# A nanobody against a Paenibacillus LytTR-type domain

The starting design is a nanobody (VHH) that lies against an HTH LytTR-type domain-containing protein from Paenibacillus, using both its CDR loops and its framework. Every structure and binding effect here is computed, and nothing has been measured.

Target sequence: MNLPLPCINKNKDKVSVFIEEVVLFTVQKNDLLVHTVTEKYILRLQGSLDAFEVIFSPFGFSKLDSGNLVHLAKIKYIDEKLRTAHFDNNLQVNISMPNMHKVKHLPRKTKKTRVDHAI

Starting design: QVQLQESGGGLVQAGGSLRLSCATSTHLSNLFFVAWFRQAPGKEREFVAVLFWGDGITDYANSVKNRFTISRDNAKNTVYLQMNSLKPEDTAVYYCAAVRLNRGGHFDESGWNWGQGTQVTVSS

Here is the predicted structure of the unmutated complex.
Amino acid sequence: MNLPLPCINKNKDKVSVFIEEVVLFTVQKNDLLVHTVTEKYILRLQGSLDAFEVIFSPFGFSKLDSGNLVHLAKIKYIDEKLRTAHFDNNLQVNISMPNMHKVKHLPRKTKKTRVDHAI
Amino acid sequence: QVQLQESGGGLVQAGGSLRLSCATSTHLSNLFFVAWFRQAPGKEREFVAVLFWGDGITDYANSVKNRFTISRDNAKNTVYLQMNSLKPEDTAVYYCAAVRLNRGGHFDESGWNWGQGTQVTVSS
């Protein structure tokens, strides 16, 4: 079943974001960010990504890095060379090497993009 | 497993009030949330209200906000849904649901435990 999450939008309004619309969660400073394909919000629930992974794993969420919790069914493709997961609207997140097994059956990028490692 | 039992449904005139109860088989501090959902005939089950563990954050569907209040009695391991200013469109079977803290792996199809439901009928 679907569940609304208590969030704050960019205008500081209290809003609800249904978990089925969530693409991923990330951490910024001390905030947990909730990402849909169109917007990002601040989560109003206390807890770690580890705790939320346990609770939301039945909805298909899994951590791919220490700083993200990803709705795996929302991933469009994996860039294996960069170890990144890609979503609509150019949203992407890092995948740590130990977590690459979690996405081994997902589509891979079919075209080559030249990217210099600058960071 | 968490066992959940709803009660308090019935027939009420529009404008009236009912209080639903969700008795749990465990102390409420063991639950991440308790939520109320409802299902009218021929419709999908929809969210009504939720109470989250910890800060006690509550949330409501827009259609029931300011009319319904979710609350708890920790001594009785019970969560309540106070329904005021009832309307005919509130007619549905009401279900409570919960997720246990620190308990991986024992969820229903969505990872939640569900009660059997209680009928609420609001006549005009």

Numbering runs sequentially along each chain and follows no antibody scheme. The binder's framework residues F37 and W114 rest on target M1, while its F33 and V50 meet target L3 and its F47 meets target P4. In CDR2, F52 lies against target P6 and L45, and D59 hydrogen-bonds to target S16. In CDR3, W112 spans target L3 and F59. All replacements below are in the binder.

## CDR3 and the target's helical face

The first design makes W112→Y, replacing the tryptophan that touches target L3 and F59. The interface is predicted to become neither stronger nor weaker, so the starting design stays. The tyrosine contacts target M1, I55, P58 and F59 and hydrogen-bonds to the backbone of target I55, which may make up for leaving L3.

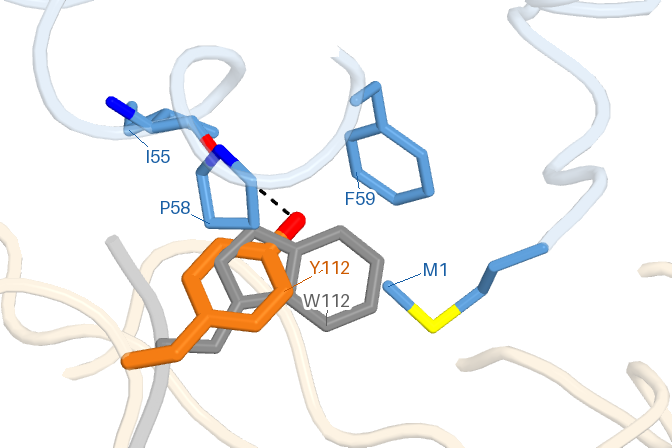
W112→Y near target M1, I55, P58 and F59, with the old side chain gray, the new one orange and target residues blue. The close-ups each come from a single predicted structure, whose polar contacts are dashed; the discussion ignores those that don't recur across predictions.

Next is G111→E, at a glycine with no lasting target contact. Its predicted consequence for complex formation is little or none, and it is not kept. The glutamate leans on target V54, while binder W112 trades target L3 for P58. A valine offers a charge nothing to pair with, which may limit the benefit.

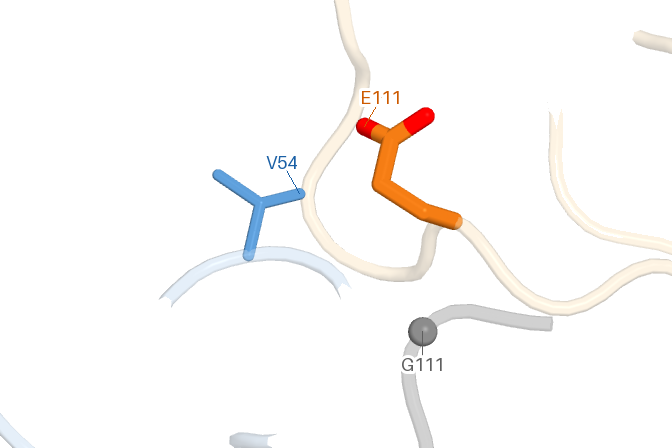
G111→E beside target V54.

## CDR2 and the aromatic center

I57→A and D59→S come together. The isoleucine grazes target P6 and R44, and the aspartate holds the hydrogen bond to target S16. This binder should bind less avidly than the best design so far, and it is dropped. No reliable binding pose emerges. Both side chains get shorter, so lost reach is plausible, but this design cannot say which matters.

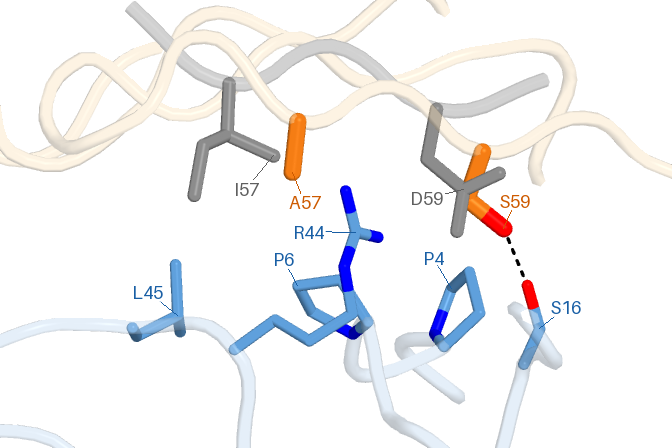
I57→A and D59→S with target P4, P6, S16, R44 and L45.

Another design pairs F52→L with S110→L. Binder F52 sits on target P6 and L45, whereas S110 has no regular partner. The pair appears to disfavor predicted binding, leaves the pose uncertain and is discarded. Leucine may cover the proline less well than a flat ring does, though the leucine at 110 could also be responsible.

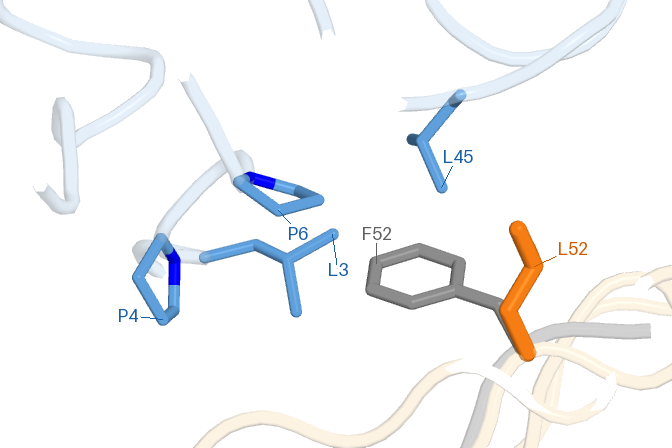
F52→L near target L3, P4, P6 and L45.

F33→R changes the CDR1 ring that rests on target L3. The interface is predicted to weaken, and the starting design remains the best so far. The model finds no convincing placement. The likely reason is that arginine brings a charge into hydrophobic surroundings, where shedding its water is costly.

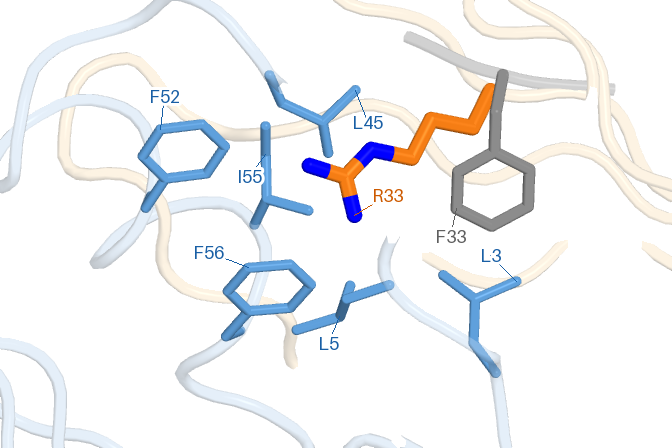
F33→R among target L3, L5, L45, F52, I55 and F56.

## CDR3 beside target V54

G105→T and S110→N alter CDR3 positions that have no consistent hold on the target. The predicted consequence is a gain, and this becomes the best design so far, carrying both replacements forward. T105 still makes no steady contact, and N110 only brushes target V54. Elsewhere, binder F107 settles on target A51 and V54, and binder I57 on target R44. That suggests a change in how the loop sits, with neither replacement separable from the other.

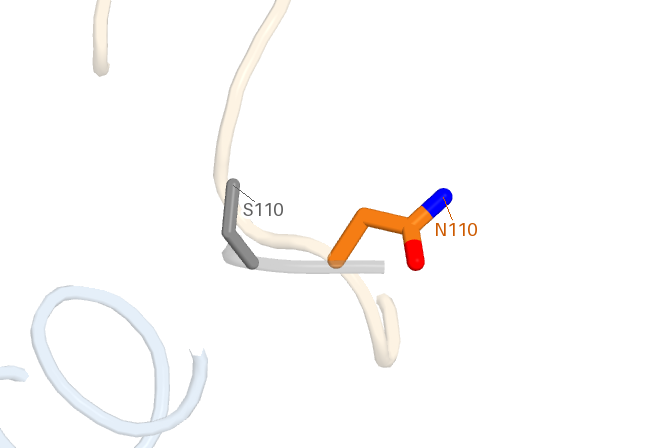
S110→N, with no target residue near enough to be drawn.

On that background come F107→G and G111→E. The phenylalanine covers target A51 and V54, and the glycine skims V54. This binder should bind about as avidly as the best design so far, and it is not adopted. G107 hardly reaches target V54, E111 has no stable contact, and binder D55 loses its salt bridge to target R44. Binder N110 moves onto V54, perhaps compensating for the missing ring.

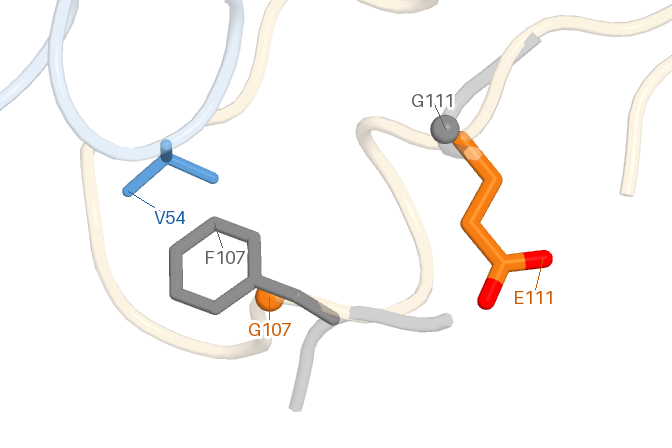
F107→G and G111→E around target V54.

## The surface from target S16 to R44 and L45

I57→E replaces an isoleucine now lying on target P6 and R44. Taken on its own, it appears neutral for predicted binding, so isoleucine stays. The glutamate forms salt bridges with target K14 and R44, while binder F107 loses target A51. Charge pairs must compete with water, and these may only repay the packing given up.

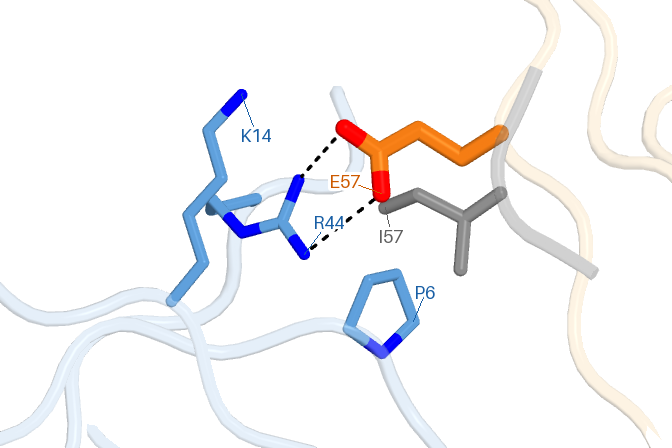
I57→E with target P6, K14 and R44.

The next design combines F32→L and D55→L. Binder F32 nestles against target L45, F52 and I55, and D55 both rests on target R44 and forms a salt bridge with it. The interface is expected to become weaker, and neither replacement is kept. L32 only grazes target F52 and I55, and L55 touches R44 without the charge pairing. That bridge also disappears in the F107→G, G111→E design at no net cost, so I suspect the lost ring, although F32→L is not isolated.

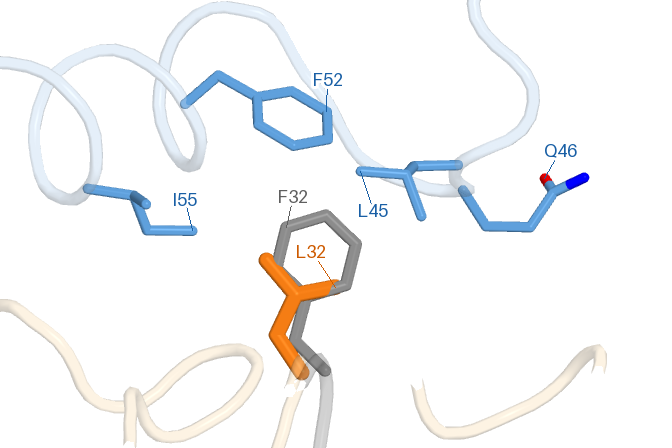
F32→L facing target L45, Q46, F52 and I55.

D59→S now comes alone, changing the aspartate that lies on target P4 and hydrogen-bonds to target S16. The predicted consequence is a large loss, so aspartate stays. No trustworthy pose remains. Serine can make hydrogen bonds, but it is shorter and uncharged, and probably cannot reproduce this one. This replacement could also account for the earlier loss with I57→A.

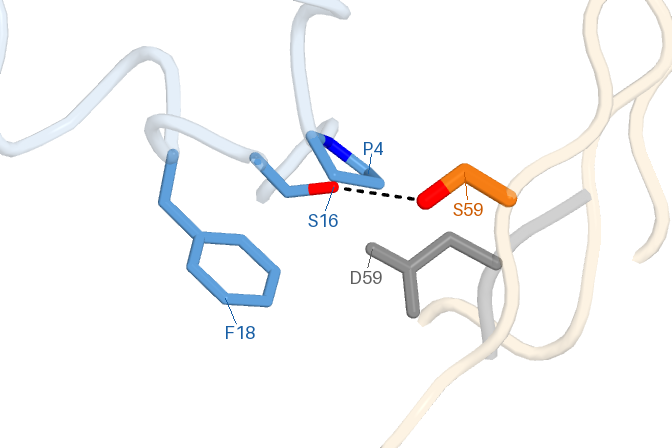
D59→S near target P4, S16 and F18.

D59→G is paired with N110→F, changing that same partner of target P4 and S16 along with an asparagine that brushes target V54. This binder should bind far less avidly than the best design so far, and it is set aside. Again the pose is unresolved. Glycine has no side chain to offer S16, which fits the serine result, though the new phenylalanine may contribute.

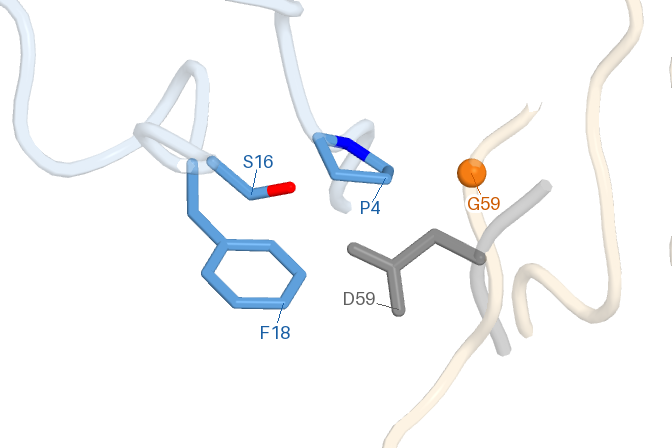
D59→G near target P4, S16 and F18.

## The CDR2 and CDR3 loops

G111→F and W112→Y change neighbors in CDR3. The glycine skims target V54, while the tryptophan lies on target I55 and F59 and hydrogen-bonds to the I55 backbone. Together they appear neutral for predicted binding and are not carried forward. The pose shifts, with F111 reaching target M1 and Y112 losing steady contact. Binder F107 leaves target A51 and V54 for P58, N110 settles on V54, and D55 loses its bridge to target R44. This looks like an exchange of comparable contacts.

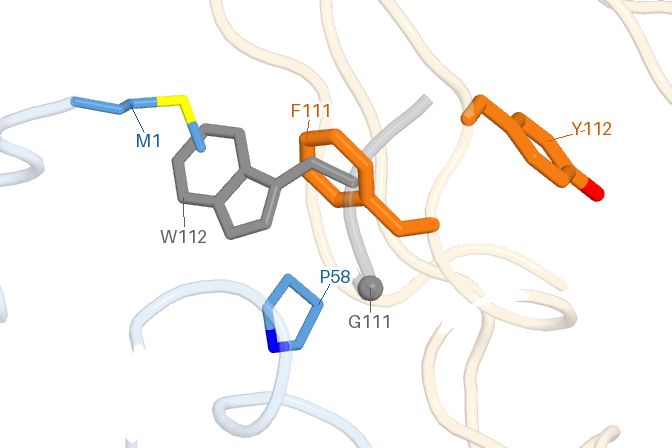
G111→F and W112→Y with target M1 and P58.

Then comes F52→L with N110→I, replacing the ring on target P6 and L45 and the asparagine at the edge of target V54. The interface is predicted to become much weaker, and the pair is dropped. There is no dependable pose to inspect. Both designs containing F52→L lose ground, but both also put a hydrophobic residue at 110, so the cause remains open.

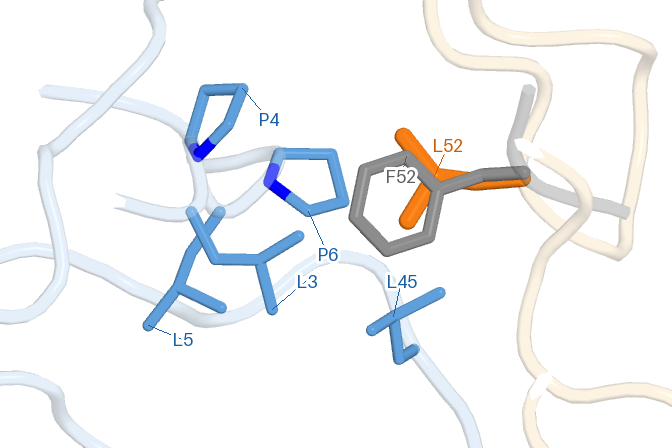
F52→L near target L3, P4, L5, P6 and L45.

D55→E and G111→K alter the aspartate salt-bridged to target R44 and the glycine skimming target V54. The predicted consequence is a gain, and both enter the best design so far. E55 makes only glancing contact with R44, as K111 does with V54, while binder N110 now rests on V54. The contacts do not explain the improvement well, and neither replacement can take sole credit.

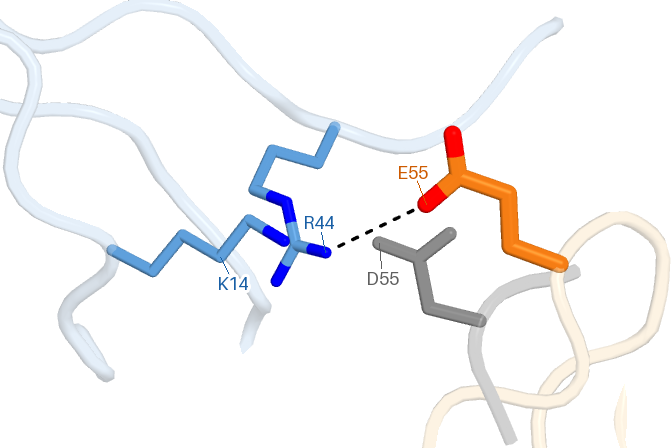
D55→E near target K14 and R44.

W53→P changes a CDR2 tryptophan with no persistent target contact. This binder should bind more avidly than the best design so far, and it takes over. The proline has no steady contact either, but binder E55 now lies on target L45 and hydrogen-bonds to the backbone of target Q46, while binder W112 leaves target L3. Proline restricts the backbone, so it probably holds CDR2 in a shape that positions E55.

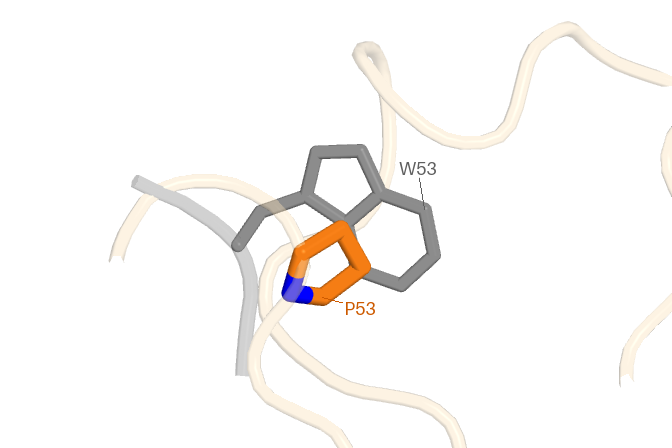
W53→P, with no target residue close enough to appear.

W112→Y is tried on this background, where the tryptophan rests on target F59 and hydrogen-bonds to the backbone of target I55. Taken on its own, it appears to disfavor predicted binding, so tryptophan stays. The tyrosine keeps both interactions and adds target M1 and P58, while binder F32 gains target F56 and F33 gains target L3. However, binder V99 loses target I55, and F107 loses target D50 and A51. Since this replacement is neutral in the starting design, its cost seems to depend on how the rest of CDR3 is seated.

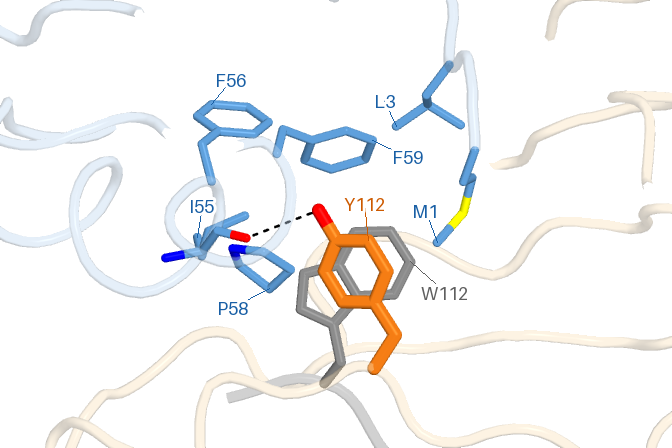
W112→Y with target M1, L3, I55, F56, P58 and F59.

## The whole interface

The best design overall carries W53→P, D55→E, G105→T, S110→N and G111→K. It is predicted to bind far better than the starting design, with a confidently modelled interface.

Final design: QVQLQESGGGLVQAGGSLRLSCATSTHLSNLFFVAWFRQAPGKEREFVAVLFPGEGITDYANSVKNRFTISRDNAKNTVYLQMNSLKPEDTAVYYCAAVRLNRGTHFDENKWNWGQGTQVTVSS

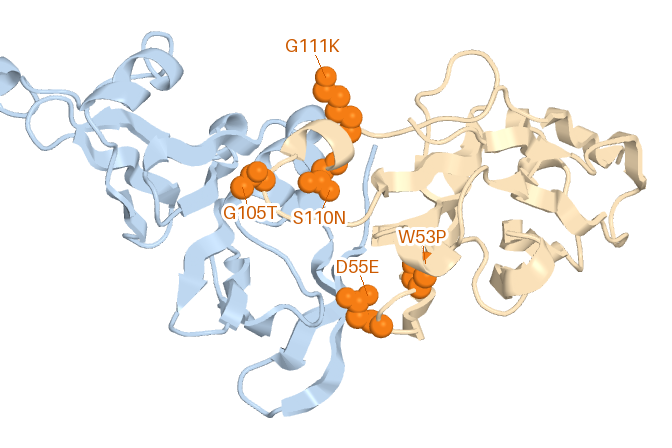
The final complex, with the target pale blue, the binder pale orange and side chains that differ from the start as orange spheres.

The predictions favor broad hydrophobic coverage with well-placed hydrogen bonds. Binder F37, F47, V50 and W114 cover the target's N-terminal M1, L3 and P4, though none is varied here. Aromatic rings are the safer choice at binder 32, against target L45, F52 and I55, and at binder 52, against target P6 and L45, although both are changed only alongside other replacements. On the target's helical face, binder V99, N102, F107 and N110 cover the patch formed by D50, A51, V54 and I55, and tryptophan is preferred at 112 for target F59 and the I55 backbone.

The clearest polar preference is aspartate at binder 59, facing target S16. Proline at binder 53 is also favored, apparently because it helps E55 reach the backbone of target Q46. The models argue against shortening D59 or putting arginine at 33, and they suggest caution with hydrophobic residues at 110. Adding salt bridges to target K14 and R44 brings no predicted gain, whereas every step forward comes with closer contacts by residues other than those replaced.